User: How does an antibody grip a surface that has acidic side chains on one side, basic ones on the other, and a tryptophan and an alanine between them? The target is 2-amino-4-hydroxy-6-hydroxymethyldihydropteridine pyrophosphokinase from Prevotellaceae.

Target sequence: MKSKRVKIVIALGSNVDQEAHIQKAKKWLEATFEDMTFGTSLWTEPIGLSSDKFLNTLGVGYTNVNMERTLLAIKNIERKCGRRVAGSRKGIIAVDIDLLLFDSERLHETDWNRGYVKNLLQQLGVSID

Starting antibody Fv: VH: QVQLVQSGAEVKKPGASVKVSCKASGYTFTSRFMHWVRQAPGQGLEWMGYINPRSGDTKYNEKFKGKATMTSDTSASTAYMELSSLRSDDTAVYYCARKNYHGPLGLAYWGQGTTVTVSS VL: DIVMTQSPSTLSASVGDRVTITCKASQSIDTDLAWYQQKPGKAPKLLISDASNLESGVPSRFSGSGSGTEFTLTISSLQPDDFATYFCQQSDDLSFTFGQGTKLEIK

Predicted structure:
């Protein structure tokens, strides 16, 4: 059975053991989806949280399944990357993995306006229109 | 359809090296990791590691670090696994394998295996 | 490293029997477990992924169950073609670990 692949954009963010969590998430995403490419990792200040800084990046790649299955795969990766951070409390983010684009459908629309997201989208050659 | 065709059987003496090839067809070679799995005579399966053909990044089972070197040639759609400083206990069948195109993990596509025999 | 332990190591059975093979993980792997069948001289064949998802073309007499640390492969009515060695396999941190195998033999 031949699958049609669609473009995805995925955001990653972590505010604890940030480089290790981001790296683990990248490896899982590369193993799960096709042709994942990541931008540079960028630091941001926490907004409304009493925590360490966030380390962020974006990935662009392709999925061979529908949005629901793609979101499920992302949620599973998120859980695996945070499994060892037992008892995570308010403000501690082992890693957040968010789907920003599926084919032509934008998700998390307010995130698209953030400066670091625009920076990384430009780095990765993703059209903003 | 996805096919993985491996190079033929090899007989080597201790201390030599061997390079096994795995030619892929039926998909875009750089879109998926290639795995290598070993099976010694009468024994079970051992995962050796993988290569991401897009980036060249590798991950090795600790047991095979320093023994195995995984590479790929994207223009030939071929993955390679080289074993150095061969010993008699490196005698085994070596498989290349690729996971299914989505979801978590199962090695759905396998090469036919390459028998490497190391004897004095 | 996650250790996968299969039991039994060898199982003798007759055509028509219901057989069950068990795989235990040394730590939770949720449902990230696959089952393989291997016949002498052949590459392994993937039967089941995600603990219970039957792969295309695999007979419905095969089923898988379990989560966390304990998993089973069941063949509801054994056929002559089913005599083979069976392996479970997990991945964690993208390291693939196989069980030692279960040889299913004709009684």
């Amino acid at each position: 059975m031949k699958s049609k692949r669609v473009k995805i954009v995925i955001a990653l963010g972590s505010n604890v053991d940030q480089e290790a969590h981001i790296q683990k998430a990248k490896k899982w995403l590369e193993a799960t989806f096709e042709d994942m490419t990541f931008g540079t990792s960028l630091w941001t200040e926490p907004i409304g949280l009493s925590s360490d800084k966030f380390l962020n990046t974006l990935g662009v790649g392709y999925t061979n399944v529908n949005m629901e299955r793609t979101l499920l795969a992302i949620k599973n990766i998120e859980r695996k990357c945070g499994r060892r951070v037992a008892g995570s409390r308010k403000g501690i983010i082992a890693v957040d993995i968010d789907l920003l684009l599926f084919d032509s459908e934008r998700l998390h629309e307010t995130d698209w306006n953030r400066g670091y997201v625009k920076n990384l989208l430009q780095q990765l050659g993703v059209s903003i229109d | 359809q996805v096919q993985l065709v491996q190079s033929g059987a090899e007989v080597k003496k201790p201390g030599a090296s061997v390079k096994v090839s795995c030619k892929a067809s039926g998909y875009t070679f750089t879109s998926r990791f290639m795995h290598w799995v070993r099976q010694a005579p009468g024994q079970g399966l051992e995962w050796m590691g993988y290569i991401n053909p897009r980036s060249g990044d590798t991950k090795y089972n600790e047991k095979f670090k320093g023994k195995a070197t995984m590479t790929s040639d994207t223009s030939a759609s071929t993955a390679y696994m080289e074993l150095s400083s061969l010993r008699s206990d490196d005698t085994a069948v070596y498989y290349c394998a690729r996971k299914n195109y989505h979801g978590p993990l199962g090695l759905a596509y396998w090469g036919q295996g390459t028998t490497v025999t190391v004897s004095s | 490293d996650i250790v996968m332990t299969q039991s039994p190591s060898t199982l003798s059975a007759s055509v028509g029997d219901r057989v069950t093979i068990t795989c235990k993980a040394s730590q939770s792997i949720d449902t990230d477990l696959a089952w393989y069948q291997q016949k002498p001289g052949k590459a392994p064949k993937l039967l089941i992924s995600d603990a219970s998802n039957l792969e295309s073309g695999v007979p419905s007499r095969f089923s898988g169950s379990g989560s966390g640390t304990e998993f089973t492969l069941t063949i509801s009515s054994l056929q002559p073609d089913d005599f083979a060695t069976y392996f479970c396999q997990q991945s964690d941190d993208l390291s693939f670990t196989f069980g030692q195998g279960t040889k299913l033999e004709i009684k």

Advisor: The structures and binding outcomes here all come from computational prediction, with nothing measured. Numbering runs sequentially along each chain.

Initially, heavy-chain Arg32 and Arg54 form salt bridges with target Glu34 and Asp35. Light-chain Asp30, Asp32 and Asp92 meet the target's basic patch of Arg79, Lys80 and Arg83. Heavy-chain Leu105 and light-chain Leu94 cover target Trp28. This design is the baseline until a better one replaces it.

User: Do light-chain Asp30Lys and Asp32Phe make the binder less effective?

Advisor: Yes, it is predicted to be less effective, so the baseline stays. Light-chain Asp30 pairs with target Arg79 and Arg83, and light-chain Asp32 with target Lys80. The variant cannot be placed reliably. Removing both acids and adding a positive charge probably suits this basic patch poorly.

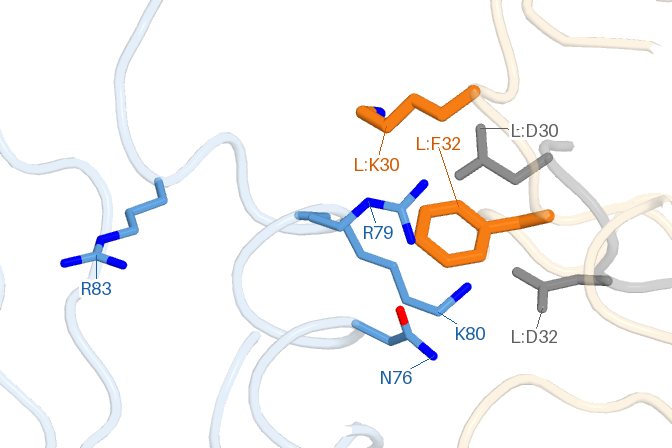
Light-chain Asp30Lys and Asp32Phe, with old side chains gray, new ones orange, and target Asn76, Arg79, Lys80 and Arg83 blue. Here and below, any dashes link polar atoms that lie close in one sampled model; the text goes by what most predictions agree on, which may be fewer bonds.

User: Is heavy-chain Phe33His likely to hurt the interaction?

Advisor: No, it is predicted to help, and this design becomes the baseline. Both rings rest against target Glu30 and Ala31, while light-chain Asp32 gains packing against target Lys80. A smaller, polar ring may be a better neighbour for the glutamate.

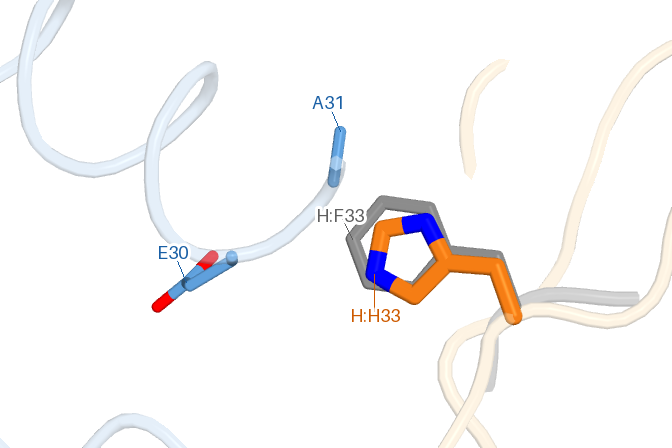
Heavy-chain Phe33His beside target Glu30 and Ala31.

User: What would you expect from heavy-chain Thr30Met and His33Tyr?

Advisor: Expect much weaker binding, so neither is kept. The threonine only grazes target Asp35, whereas the histidine lies against target Glu30 and Ala31. No dependable pose emerges afterward. Tyrosine may crowd that spot, but methionine could share the blame.

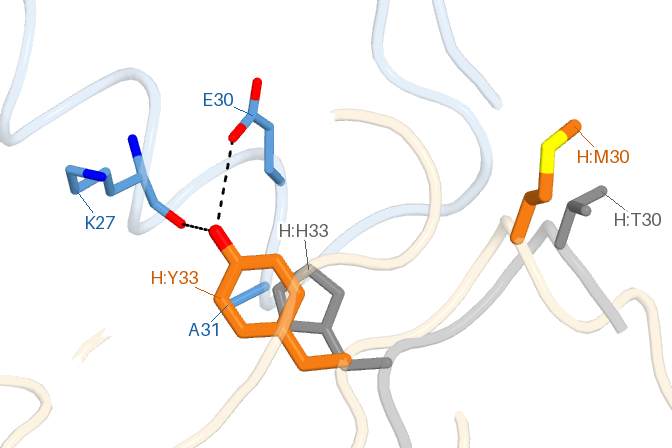
Heavy-chain Thr30Met and His33Tyr with target Lys27, Glu30 and Ala31.

User: Up, down or flat: how does heavy-chain Tyr101Val affect binding?

Advisor: Sharply down in the prediction, and tyrosine stays. Its ring, in the third heavy-chain binding loop, leans on target Asn64. The valine design has no trustworthy pose; branching close to the backbone might disturb the loop.

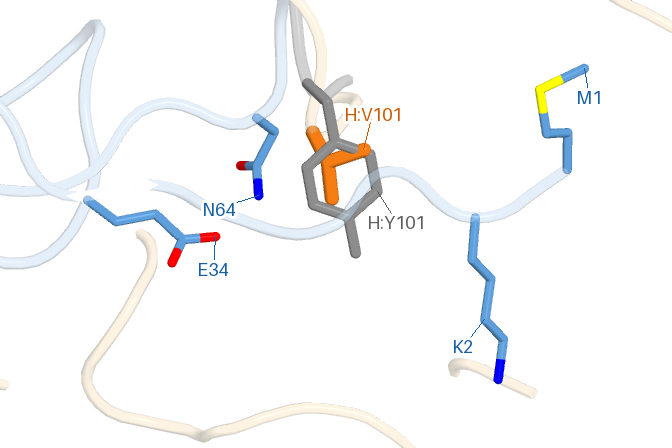
Heavy-chain Tyr101Val near target Glu34 and Asn64.

User: Does heavy-chain Arg54Gly render the binder less effective?

Advisor: Yes, far less effective as modelled, so it is dropped. The arginine lies against target Asp35 and hydrogen-bonds to target Thr37 and the backbone of Asp35 and Met36. Glycine has no side chain to reach them, which plausibly explains why its design lacks a reliable pose.

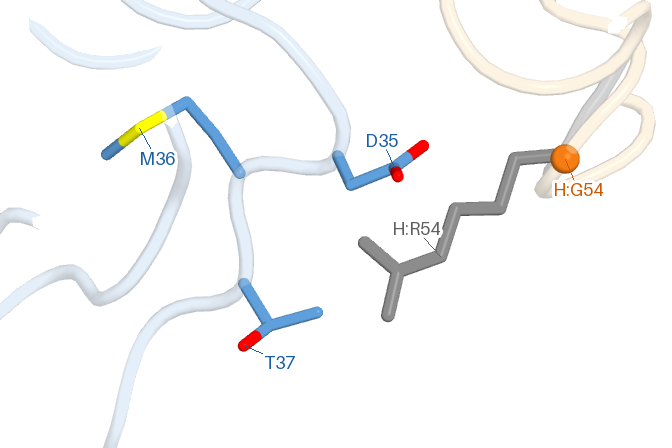
Heavy-chain Arg54Gly with target Asp35, Met36 and Thr37.

User: Is heavy-chain Ser31Glu likely to hurt?

Advisor: Yes, the predicted harm is large, and serine remains. It sits against target Glu34, so glutamate would probably bring like charges together, although the variant's placement is uncertain.

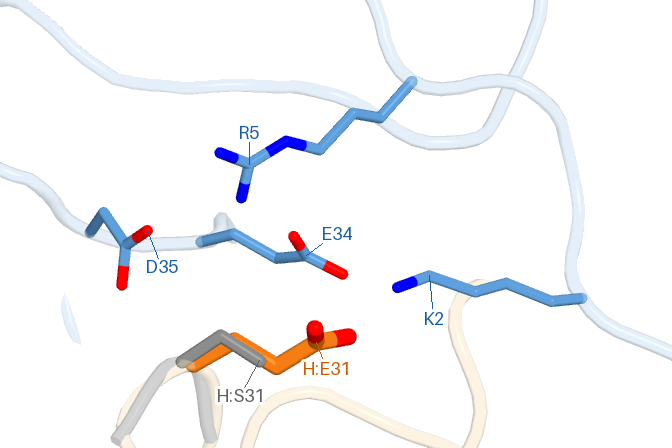
Heavy-chain Ser31Glu laid onto the earlier pose, near target Glu34 and Asp35.

User: What would you expect from heavy-chain Tyr101Ser and Gly103Ala?

Advisor: Expect roughly unchanged binding, with the baseline retained. Serine keeps the tyrosine's contact with target Asn64. Glycine skims target Thr32, whereas alanine settles against target Ala73. Elsewhere, light-chain Ser28 loses a backbone hydrogen bond to target Arg83. Gains and losses may cancel, and the aromatic ring appears dispensable in this combination.

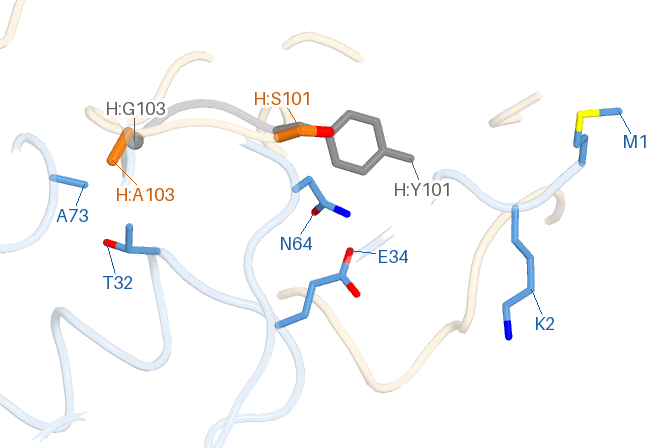
Heavy-chain Tyr101Ser and Gly103Ala with target Thr32, Asn64 and Ala73.

User: Up, down or flat for heavy-chain Tyr27Phe, Arg32Tyr and Pro104Ile?

Advisor: Far down, by prediction, and none is kept. In the baseline, the tyrosine brushes target Lys2 and the proline rests on target Trp28. The arginine forms a salt bridge with target Glu34 and hydrogen-bonds to target Asn64 and the Thr32 backbone. Losing that network is a plausible cause, but with three replacements and no reliable pose, it cannot be singled out.

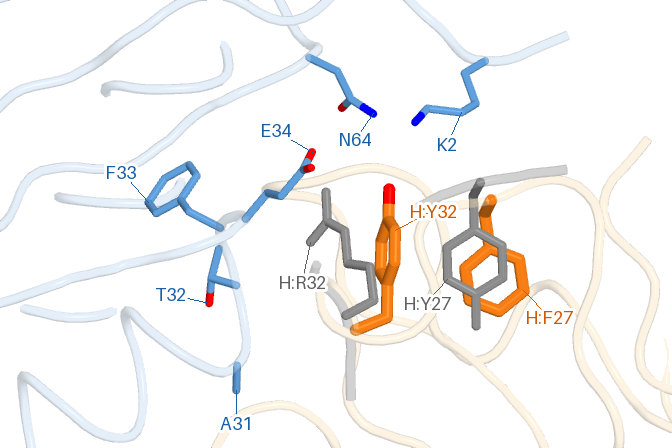
Heavy-chain Arg32Tyr and Tyr27Phe with target Lys2, Thr32, Glu34 and Asn64.

User: Does light-chain Asp92Tyr make the binder less effective?

Advisor: Yes, computed binding is much weaker, so aspartate stays. It touches target Lys80 and pairs with target Arg83. The tyrosine design has no clear placement, perhaps because a bulky neutral ring cannot replace that charge pair.

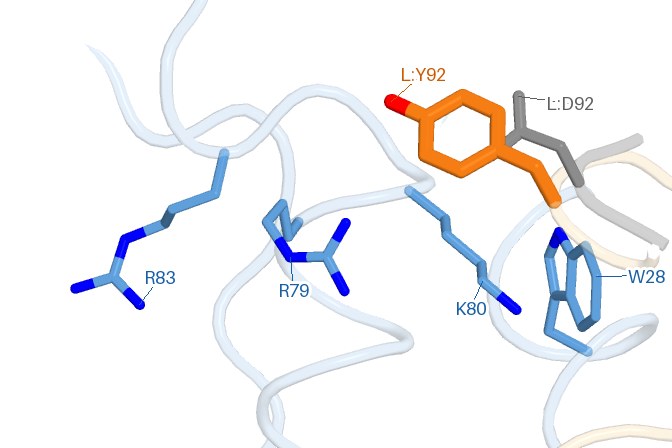
Light-chain Asp92Tyr among target Trp28, Arg79, Lys80 and Arg83.

User: Would light-chain Asp32Gln hurt the interaction?

Advisor: Yes, it is expected to hurt badly and is discarded. The aspartate lies against target Lys80 in a salt bridge, while glutamine leaves the pose unresolved. Since glutamine is polar too, this position seems to need the charge, the shorter reach, or both.

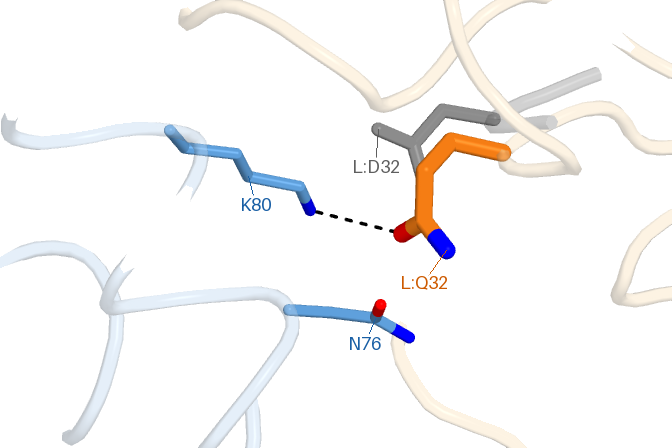
Light-chain Asp32Gln beside target Asn76 and Lys80.

User: What would you expect from light-chain Ile29Asn?

Advisor: Expect about the same binding, so the baseline stands. A faint contact with target Arg83 gives way to one with target Lys80, and light-chain Ser28 loses its backbone hydrogen bond to target Arg83. Neither isoleucine nor asparagine seems to contribute much directly.

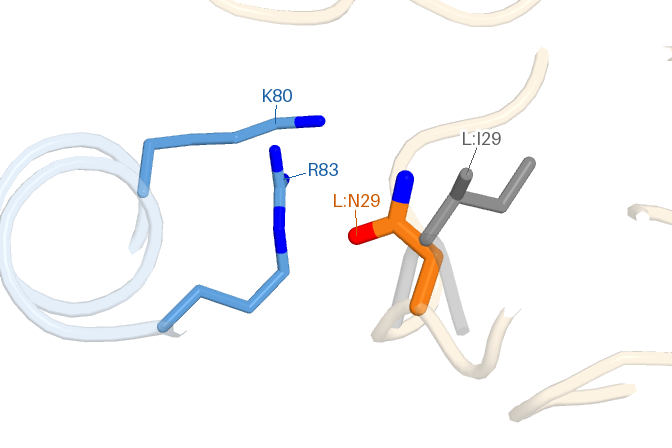
Light-chain Ile29Asn near target Lys80 and Arg83, with the old binder laid onto the new pose.

User: Up, down or flat for light-chain Asp30Tyr?

Advisor: Up in the prediction, making this the baseline. Tyrosine gives up the salt bridges to target Arg79 and Arg83 but still lies against the former. Heavy-chain Leu105 gains packing against target Trp28 and Ala31. Light-chain Ser28 loses its backbone bond to target Arg83, and light-chain Asp32 its packing against target Lys80. A ring beside arginine, together with the added nonpolar contact, may outweigh those losses.

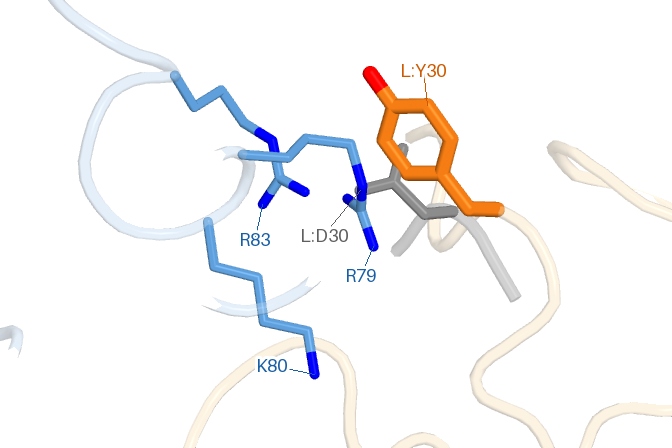
Light-chain Asp30Tyr with target Arg79, Lys80 and Arg83.

User: Do heavy-chain Thr30Asn and light-chain Ser91Val render the binder less effective?

Advisor: Yes, far less effective as predicted, and both are dropped. The threonine hardly reaches target Asp35, while the serine makes a backbone hydrogen bond to target Lys80. Valine could in principle keep that bond, and without a credible new pose the contacts do not explain the loss.

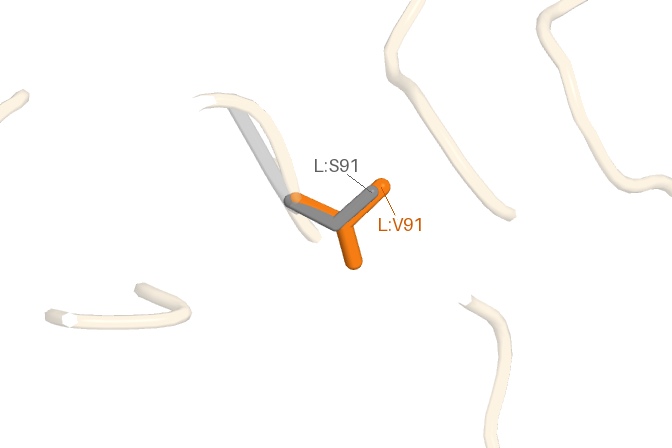
Light-chain Ser91Val, with no target residue close enough to draw.

User: Are light-chain Tyr30Asp and Asp93Met likely to hurt?

Advisor: Yes, predicted binding falls steeply, and the baseline holds. The replacements remove the ring against target Arg79 and an aspartate that grazes target Trp28, leaving no dependable pose. The previous baseline docks with light-chain Asp30 and differs only by the methionine, so that replacement probably adds harm of its own.

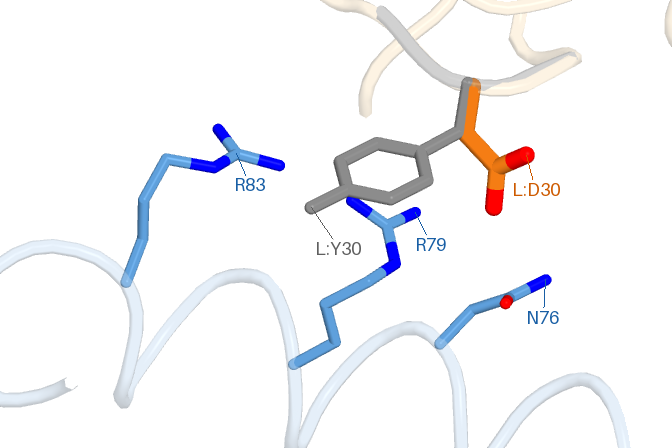
Light-chain Tyr30Asp laid onto the earlier pose, near target Asn76, Arg79 and Arg83.

User: What would you expect from heavy-chain Tyr101Ser with light-chain Thr31Ile?

Advisor: Expect stronger binding, and both enter the baseline. Serine only brushes target Asn64, where tyrosine makes fuller contact. Neither residue at light-chain position 31 touches the target steadily, but neighbouring Tyr30 now also rests on target Asn76. The benefit may be indirect and cannot be assigned to either replacement alone.

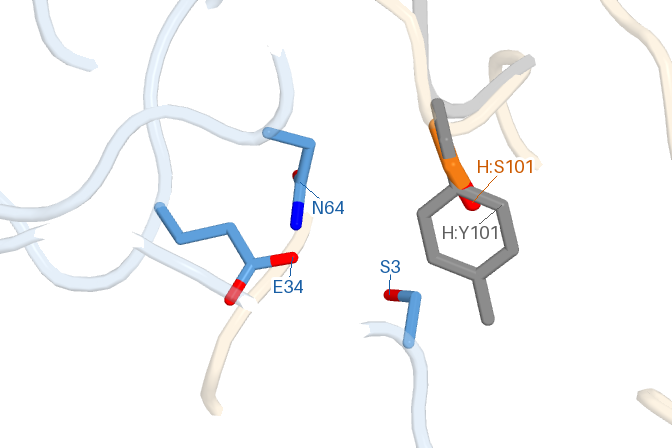
Heavy-chain Tyr101Ser near target Ser3, Glu34 and Asn64.

User: Up, down or flat for heavy-chain Ser101Tyr and Gly103Ser with light-chain Ser91Asp?

Advisor: Steeply down as modelled, so none carries forward. The tyrosine extends a faint contact with target Asn64 to Met1, Ser3 and Glu34. The new serine loses glycine's slight touch on target Thr32, and the aspartate keeps the backbone bond to target Lys80. Heavy-chain Pro104 gains contact with target Thr32 and light-chain Asp50 pairs with target Arg69, but heavy-chain Leu105 comes off target Trp28. That lost nonpolar packing may matter more than the gains.

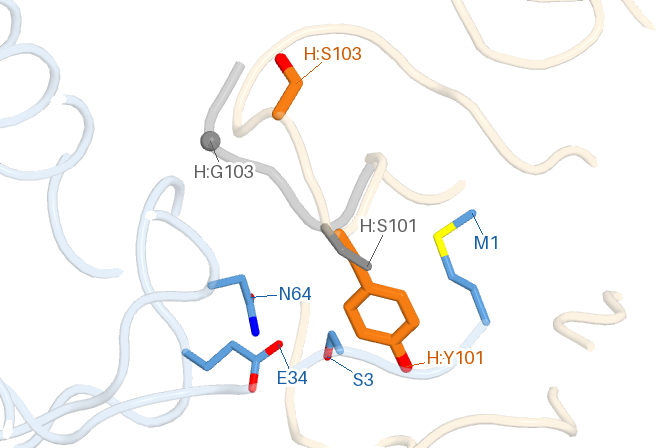
Heavy-chain Ser101Tyr and Gly103Ser with target Met1, Ser3, Glu34 and Asn64.

User: Do heavy-chain His102Arg and Gly103Ala with light-chain Ser91Tyr make the binder less effective?

Advisor: No, it is predicted to be more effective, and all three are kept. Histidine merely skims target Val65 and Arg69, whereas arginine packs against that valine. Alanine adds light touches on target Val65 and Ala73 to glycine's on Thr32, and tyrosine preserves the backbone bond to target Lys80. A closer fit around the valine may help, though the individual effects are not separated.

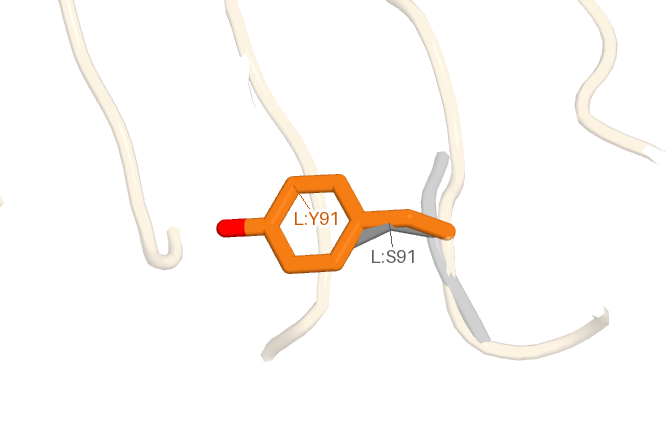
Light-chain Ser91Tyr, with no target residue near enough to show.

User: Which design is best overall, and what does this target want?

Advisor: That last design is best, with predicted binding far better than at the start and a confidently modelled interface. It carries heavy-chain Phe33His, Tyr101Ser, His102Arg and Gly103Ala, plus light-chain Asp30Tyr, Thr31Ile and Ser91Tyr.

Final sequence: VH: QVQLVQSGAEVKKPGASVKVSCKASGYTFTSRHMHWVRQAPGQGLEWMGYINPRSGDTKYNEKFKGKATMTSDTSASTAYMELSSLRSDDTAVYYCARKNSRAPLGLAYWGQGTTVTVSS VL: DIVMTQSPSTLSASVGDRVTITCKASQSIYIDLAWYQQKPGKAPKLLISDASNLESGVPSRFSGSGSGTEFTLTISSLQPDDFATYFCQQYDDLSFTFGQGTKLEIK

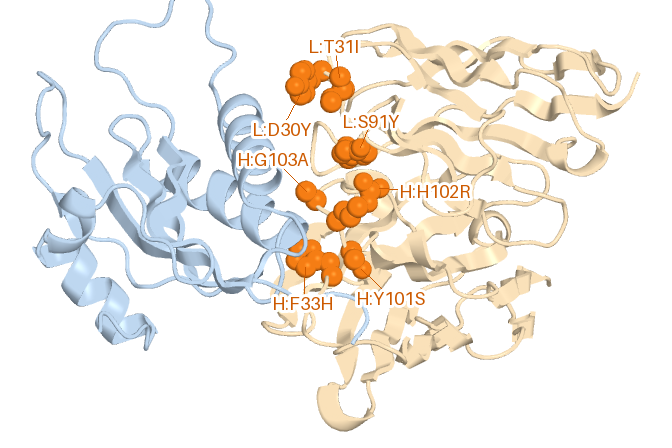
The final complex, with the target pale blue, the binder pale orange, and side chains that differ from the start as orange spheres.

On the acidic side, the predictions favor heavy-chain Arg32 pairing with target Glu34, a small heavy-chain Ser31 beside it, and heavy-chain Arg54 hydrogen-bonding to target Thr37. Heavy-chain His33 supplies a compact polar ring, which here bonds to the backbone of target Glu30.

In the middle, they favor nonpolar cover for target Trp28 from heavy-chain Leu105 and light-chain Leu94. The long heavy-chain Arg102 against target Val65 is supported only in combination.

On the basic side, they favor acids at light-chain positions 32 and 92. Both end up paired with target Arg79, and the former also with target Lys80. Light-chain position 30 does better with tyrosine against target Asn76 and Arg79 than with another acid.

The predictions argue against an acid at heavy-chain position 31, valine at heavy-chain position 101, stripping away heavy-chain Arg54, or neutralizing light-chain Asp32 or Asp92.